Substitutions in a 70-residue minibinder directed at an Acidobacteriota cupin

The site on this cupin, from an Acidobacteriota bacterium, posed a twofold chemical problem: a strand edge offered backbone hydrogen bonds, while the adjoining sheet presented aliphatic side chains bordered by charged ones. A binder had to cover nonpolar surface without stranding polar groups. All structures and outcomes here were computational predictions, not laboratory measurements.

Target sequence: MMSRKIVAGSRALIAQVYLKQGALVPLHAHESEQLTYVLQGSLRVVVDGEEAIVRAGEVVHIPSGIAHQAEALADTLELDVFSPVREDWLVDRLDGDG

Starting binder: MKIYRLPKSTWKPMALFFEELSDEETEELLRAMLEALEKLAEEEGSTVADVIEALREVFYDFLRKREEER

Modelled complex:
Amino acid sequence: MMSRKIVAGSRALIAQVYLKQGALVPLHAHESEQLTYVLQGSLRVVVDGEEAIVRAGEVVHIPSGIAHQAEALADTLELDVFSPVREDWLVDRLDGDG
Amino acid sequence: MKIYRLPKSTWKPMALFFEELSDEETEELLRAMLEALEKLAEEEGSTVADVIEALREVFYDFLRKREEER
Repeated sequence: MMSRKIVAGSRALIAQVYLKQGALVPLHAHESEQLTYVLQGSLRVVVDGEEAIVRAGEVVHIPSGIAHQAEALADTLELDVFSPVREDWLVDRLDGDG
Repeated sequence: MKIYRLPKSTWKPMALFFEELSDEETEELLRAMLEALEKLAEEEGSTVADVIEALREVFYDFLRKREEER
């Protein structure tokens, strides 16, 4: 349902995220401030309990620590920016070298 | 919650969403995102400007990493 490509710098992480229609990003929160830019498709988002639809060409801003979830209403391509970097998404680089 | 409408980008998504973008496609996408988000910063001022500056640094780090792999 979901795939992603991650580009990280020193102060931010960007994820290219593809969601098939019906994919659900479950309710969660993180310290990183987030911008979600929908390039194609649309998302139903709930941010701090408020529901809205984010369409192609729109960006939703999710402040640090605010609970949110998202559901793809169509096949959707989005870019997510996180600042500071979400270190939990960088963990793949640690397993091989122990 | 704030949702911002950005001007249409000239960047077009690939017809196939199931494969990762090439480095060239990634560069084009990051450039388009930066252009769109700069208009957001003009409208909102300080809050999103910090995230956009961090994004710009990621873009330059991406370009530098590619150059170092030569």

The binder comprised a short strand and three helices. Substitutions were made in the best binder so far, termed the template, and each design was compared with it.

(1) Changing phenylalanine 62 to tyrosine had no appreciable predicted effect. This third-helix ring had rested on target Val7, which the tyrosine only grazed. That contact apparently mattered little, and the template was kept.

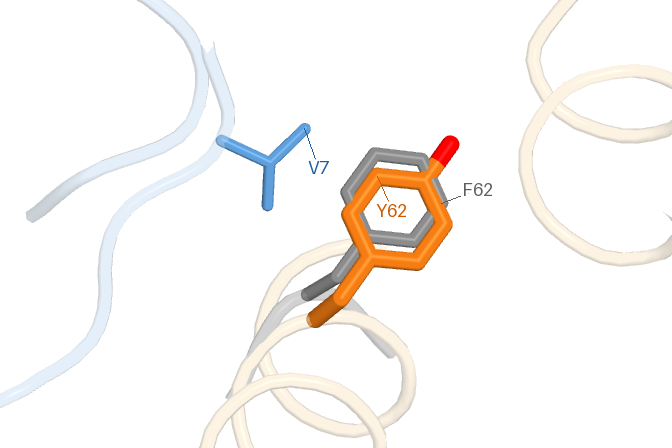
Phenylalanine 62 to tyrosine near target Val7, with the old side chain gray, the new one orange and target residues blue. Throughout, dashed lines are the polar contacts of just the one model drawn; the text goes by what most predictions agree on, which may be fewer bonds.

(2) With methionine 33 to glycine, the modelled interface improved. The second-helix methionine had lain against target Tyr37, Leu79 and Val81, whereas glycine scarcely reached Leu79. The binder repositioned, bringing its Leu30 onto target Val7, so removing bulk may have let the helix settle differently. This design became the template.

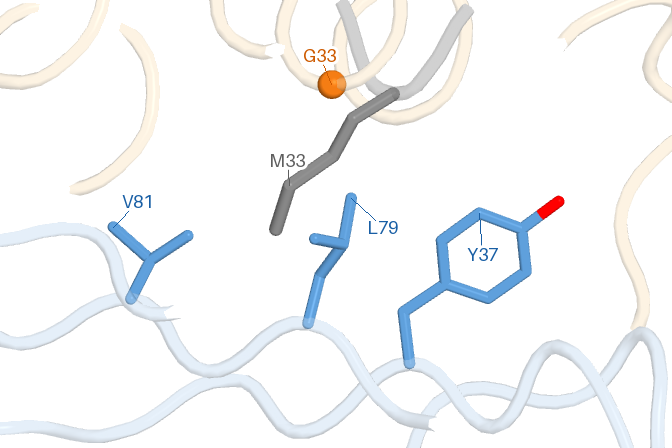
Methionine 33 to glycine, with target Tyr37, Leu79 and Val81.

(3) Leucine 55 to phenylalanine left the prediction essentially unchanged. In the third helix, the ring retained target Ile14 and exchanged Val81 for Tyr37 and Leu79. One set of hydrophobic contacts seemingly replaced an equivalent one, and leucine stayed.

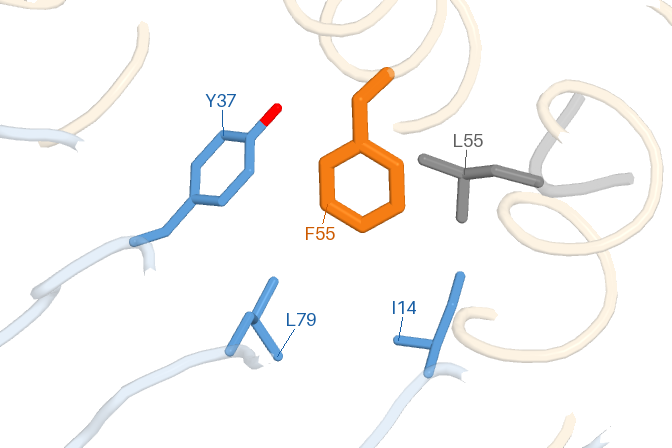
Leucine 55 to phenylalanine, superimposed on the new pose, with target Ile14, Tyr37 and Leu79.

(4) Isoleucine 3 to leucine, with leucine 29 to arginine, was strongly disfavored by the calculation. The strand's Ile3 had covered target Val54, Glu58 and Val60, and Leu29 in the second helix had met target Gln16. No reliable binding mode emerged, so neither the altered branching nor the added charge could be singled out.

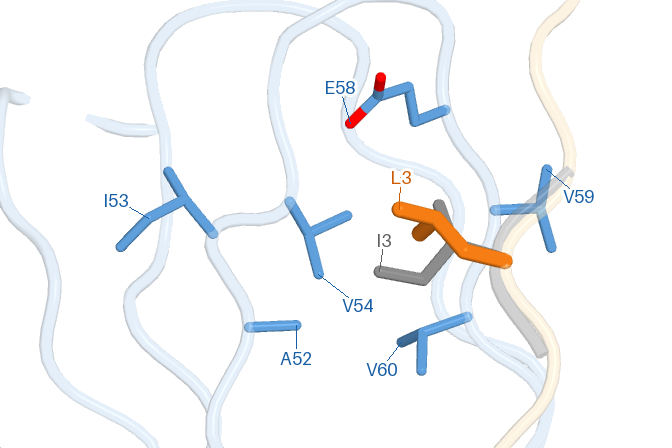
Isoleucine 3 to leucine, with target Val54, Glu58, Val60 and neighbors.

(5) Valine 51 to aspartate was expected to give a much weaker binder. This third-helix valine had nestled among target Glu33, Leu35, Val81 and Ser83, and the variant could not be placed confidently. Burying a carboxylate against aliphatic groups, beside another acid, was probably costly.

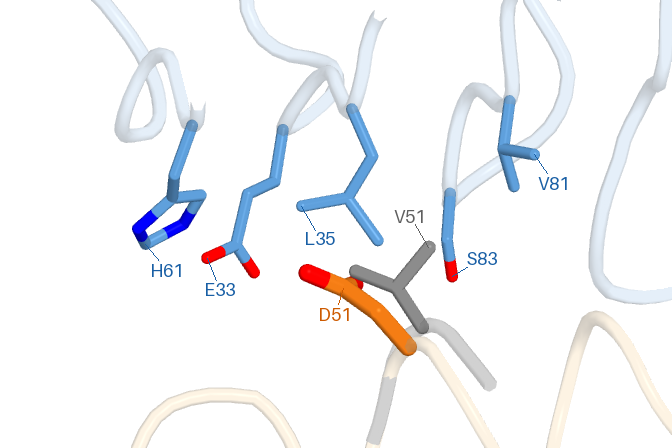
Valine 51 to aspartate, with target Glu33, Leu35, Val81 and Ser83.

(6) The predicted effect of tyrosine 4 to histidine, leucine 6 to tryptophan and methionine 14 to glutamine was negative. Binder Tyr4 and Leu6, in and just after the strand, had formed backbone hydrogen bonds with target Val59 and Gly57; their replacements made only glancing contact. In the first helix, position 14 lost its backbone bond to target Gln16. Disrupted strand pairing was a plausible cause.

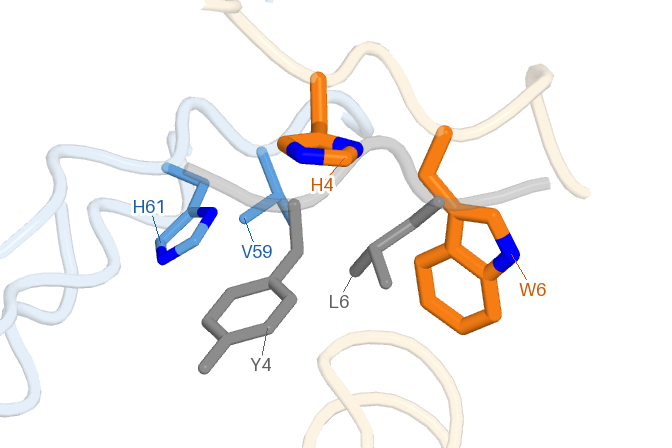
Tyrosine 4 to histidine and leucine 6 to tryptophan, superimposed on the new pose, with target Val59 and His61.

(7) The calculation was indifferent to leucine 37 to isoleucine. This second-helix side chain moved from target Val59 to Val81, and binder Phe18 gained target Leu77. Either aliphatic isomer appeared adequate, and leucine was retained.

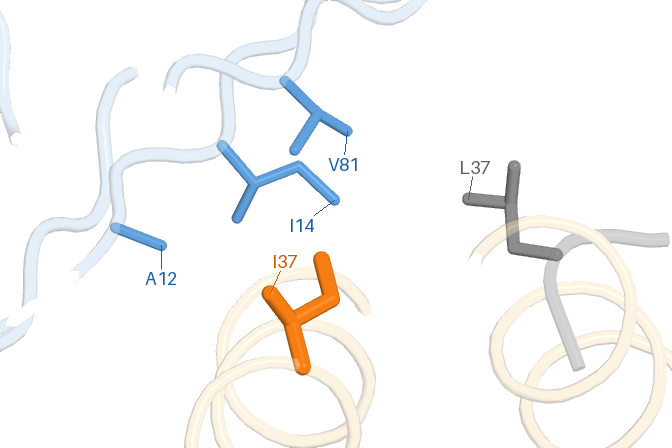
Leucine 37 to isoleucine, superimposed on the new pose, with target Ala12, Ile14 and Val81.

(8) Isoleucine 3 to methionine, with glutamate 19 to asparagine, was favored by the calculation. Methionine kept target Val54 but gave up Glu58 and Val60, while first-helix position 19 only brushed target Lys5 before and after. These contacts did not explain the gain. Both substitutions entered the template.

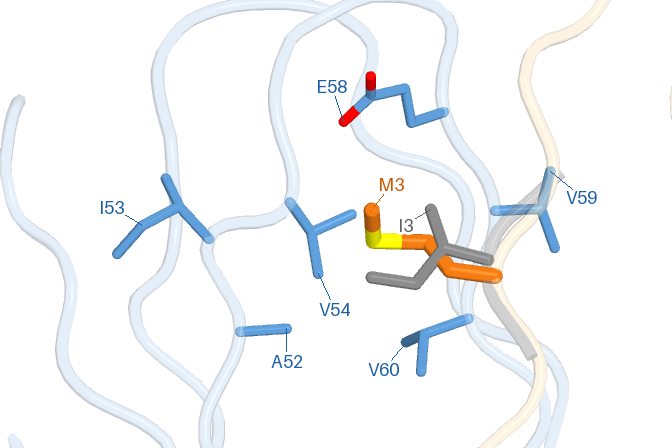
Isoleucine 3 to methionine, with target Val54, Glu58, Val60 and neighbors.

(9) On combining methionine 14 to glutamine, phenylalanine 17 to tyrosine and alanine 54 to serine, the modelled interface deteriorated sharply. In the first helix, Met14 had covered target Leu39 and Leu79, and Phe17 had engaged target Gln16; third-helix Ala54 had met target Arg11. The binder shifted, and none of the more polar replacements held a lasting contact. Lost hydrophobic coverage may have contributed.

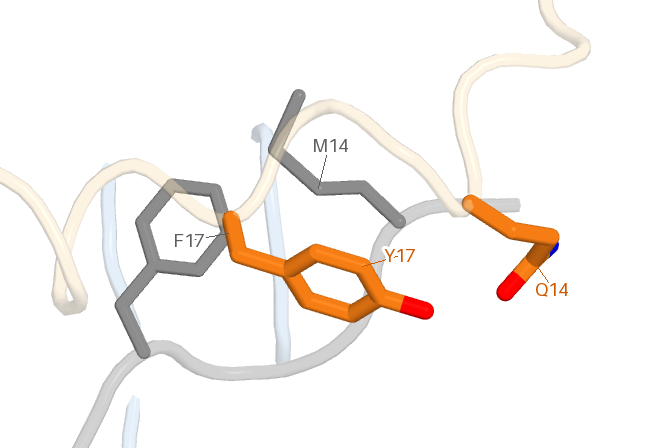
Methionine 14 to glutamine and phenylalanine 17 to tyrosine, superimposed on the new pose, with no target residue near enough to draw.

(10) Tryptophan 11 to tyrosine, leucine 16 to lysine and asparagine 19 to glutamine had a large negative predicted effect. All lay in the first helix. Tyrosine preserved the contacts with target Ala56 and Gly57, lysine lost target Tyr18, and glutamine hydrogen-bonded to target Gln40. The new bond evidently did not compensate in the altered pose, although no single substitution could be blamed.

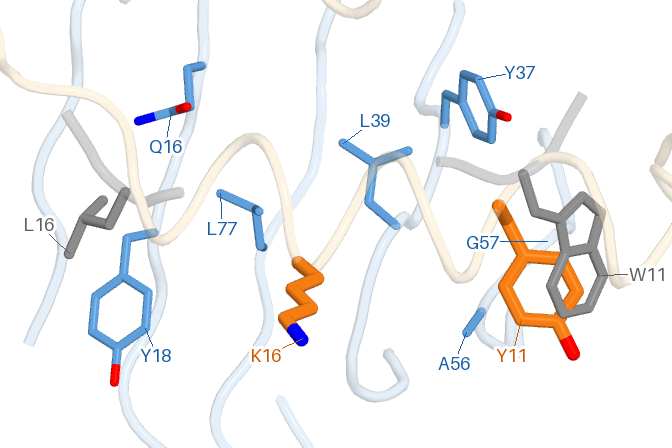
Tryptophan 11 to tyrosine and leucine 16 to lysine, with target Tyr18, Ala56, Gly57 and neighbors.

(11) Methionine 1 to proline, methionine 3 to isoleucine and tyrosine 60 to alanine yielded a binder expected to be stronger. The terminal proline kept target Val47, Glu50 and Ala52 but lost Val45, Val60 and a backbone bond to Glu50. The restored isoleucine traded target Val54 for Glu58 and Val60, while third-helix position 60 had no persistent contact in either form. The binder moved, and the backbone of its Ala15 bonded to target Gln40. Credit could not be apportioned, and all three were carried forward.

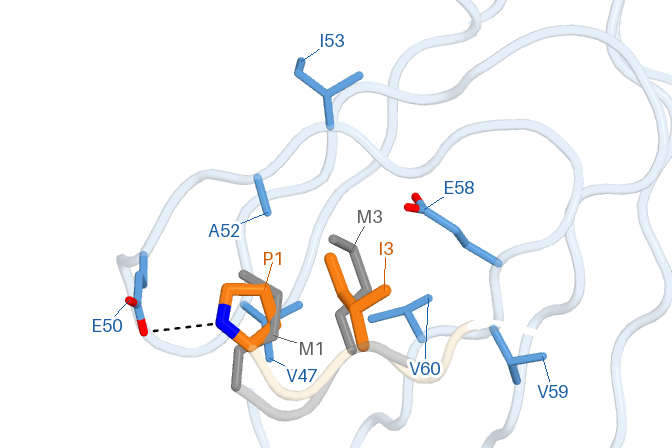
Methionine 1 to proline and methionine 3 to isoleucine, with target Val47, Glu50, Ala52, Glu58 and Val60.

(12) The calculation heavily disfavored tryptophan 11 to histidine with leucine 34 to valine and glutamate 53 to alanine. Histidine added hydrogen bonds to target Tyr37 and the Leu39 backbone, but second-helix position 34 lost target Val7, Ala8, Gly9 and Ala12. Position 53, in the third helix, remained unengaged. The shifted binder also lost its Asp23 salt bridge to target Lys5, and these losses presumably outweighed the new bonds.

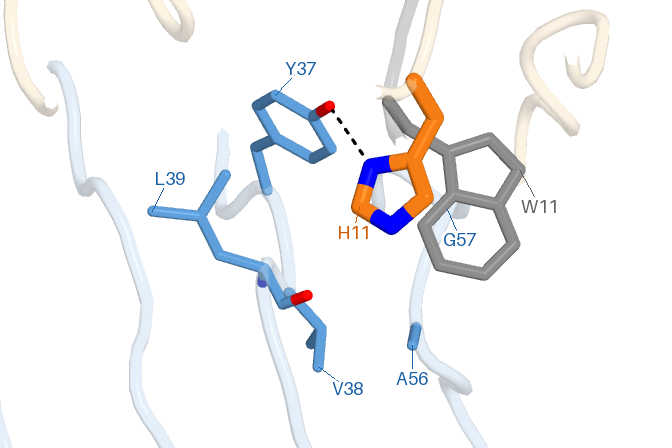
Tryptophan 11 to histidine, with target Tyr37, Leu39, Ala56 and Gly57.

(13) With alanine 41 to methionine, the modelled interface deteriorated. The second-helix alanine had abutted target Arg11; methionine added a backbone bond there and reached target Ser83. However, binder Leu30 and Leu37 lost target Ile14 and Val81, respectively, suggesting that the extra bulk disturbed packing along the helix.

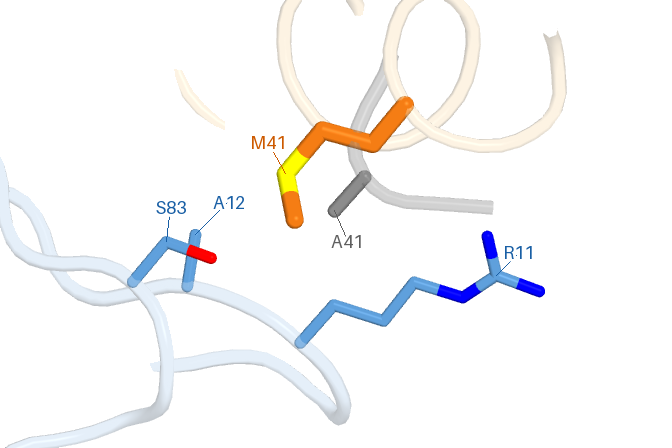
Alanine 41 to methionine, with target Arg11, Ala12 and Ser83.

(14) Leucine 34 to valine alone was expected to weaken binding. Valine kept target Val7 but exchanged Ala8, Gly9 and Ala12 for Leu13 and Ile14, and binder Leu30 lost target Lys5 and Ile14. As in design 12, valine seemed too short to fill the space beside the target loop.

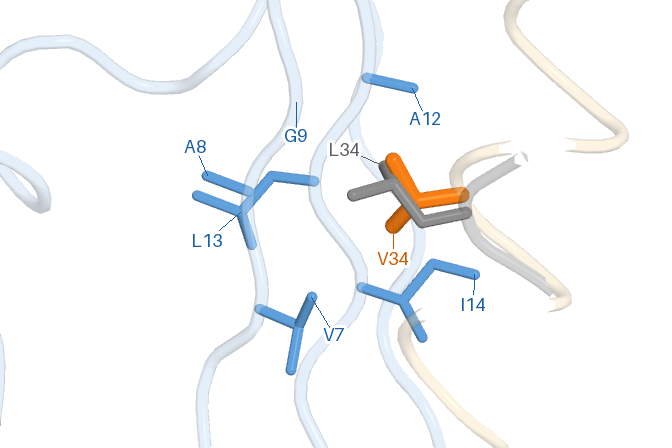
Leucine 34 to valine, with target Val7, Ala8, Gly9, Ala12, Leu13 and Ile14.

(15) For arginine 5 to asparagine with arginine 31 to proline, the predicted effect was severely negative. The strand's Arg5 had formed a salt bridge with target Glu58, whereas Arg31 had hardly reached target Val7. No dependable complex was obtained. Either losing the ion pair or placing proline within the second helix could have been responsible.

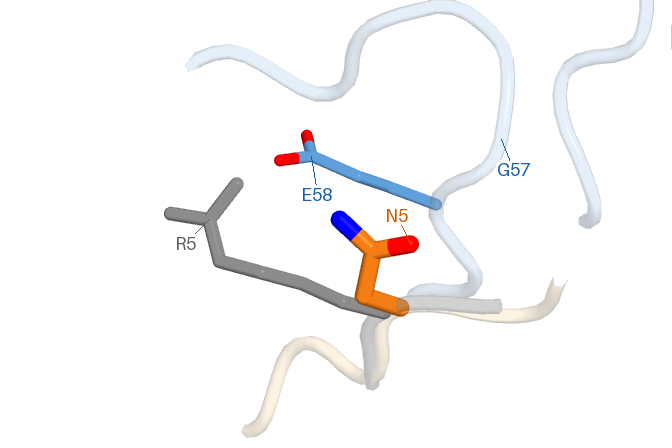
Arginine 5 to asparagine, with target Gly57 and Glu58.

(16) Alanine 15 to isoleucine, leucine 30 to phenylalanine and leucine 55 to methionine were jointly disfavored. Isoleucine kept target Leu39 but lost the backbone bond to Gln40. Phenylalanine left target Lys5 and spread onto Ala15, Gln16 and Leu79, while methionine moved from target Tyr37 to Ile14. Binder Phe18 also lost target Leu77, so the bulkier side chains may have displaced existing packing.

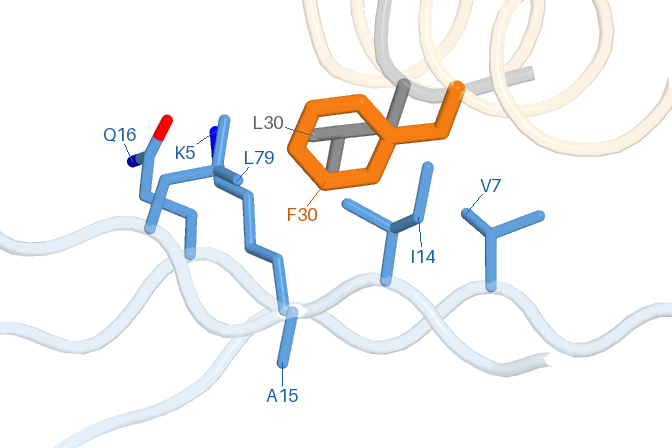
Leucine 30 to phenylalanine, with target Lys5, Val7, Ile14, Ala15, Gln16 and Leu79.

(17) Tryptophan 11 to histidine, phenylalanine 17 to histidine and phenylalanine 18 to methionine gave a far weaker predicted binder. As the binder shifted, position 11 left target Ala56 and Gly57 for Leu39, and position 17 remained peripheral. Phe18 had spanned target Gln16, Leu39, Leu77 and Leu79, but methionine lay instead against target Met2, Ser3, Tyr18 and Lys20. Withdrawal from the leucine patch probably contributed.

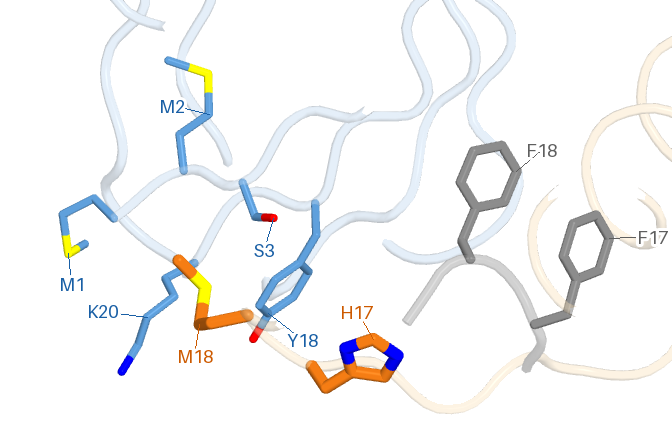
Phenylalanine 18 to methionine and phenylalanine 17 to histidine, superimposed on the new pose, with target Met2, Ser3, Tyr18 and Lys20.

(18) Glutamate 27 to valine made little difference to the modelled interface. The second-helix glutamate had no stable target partner, and valine merely skimmed target Val7. The position appeared marginal, and the template stood.

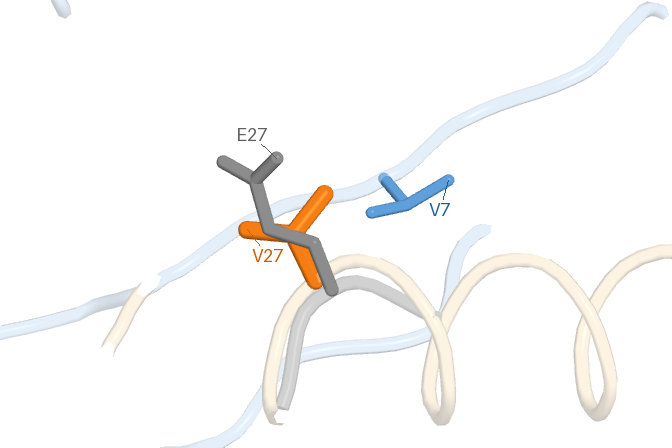
Glutamate 27 to valine, with target Val7.

The best binder overall was design 11, which carried Pro1, Asn19, Gly33 and Ala60. It was strongly favored over the starting binder, and its interface was predicted with confidence.

Final binder: PKIYRLPKSTWKPMALFFNELSDEETEELLRAGLEALEKLAEEEGSTVADVIEALREVFADFLRKREEER

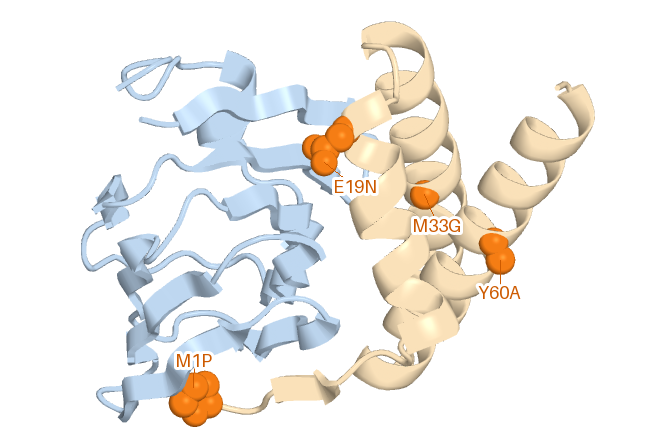
The final complex, with the target pale blue, the binder pale orange and side chains differing from the start as orange spheres.

The predictions favored a binder strand whose residues 2, 4 and 6 paired with the backbone of target His61, Val59 and Gly57, with isoleucine or methionine at position 3. On the sheet, they favored nonpolar coverage: binder Met14 and Phe18 on the patch around target Leu39, Leu30 and Leu34 around target Val7, and Val51 on target Leu35. Positions 37 and 55 accepted alternative hydrophobic residues. At the rim, binder Arg5, Asp23 and Glu42 complemented target Glu58, Lys5 and Arg11, and binder Glu38 hydrogen-bonded to the target's Ser10–Ala12 loop, although none was tested alone.

The calculations preferred small residues to methionine at binder positions 33 and 41, and disfavored aspartate at 51 and valine at 34. Replacing Trp11, making position 14 polar and putting proline in the second helix also warranted caution, though each occurred only in disfavored combinations.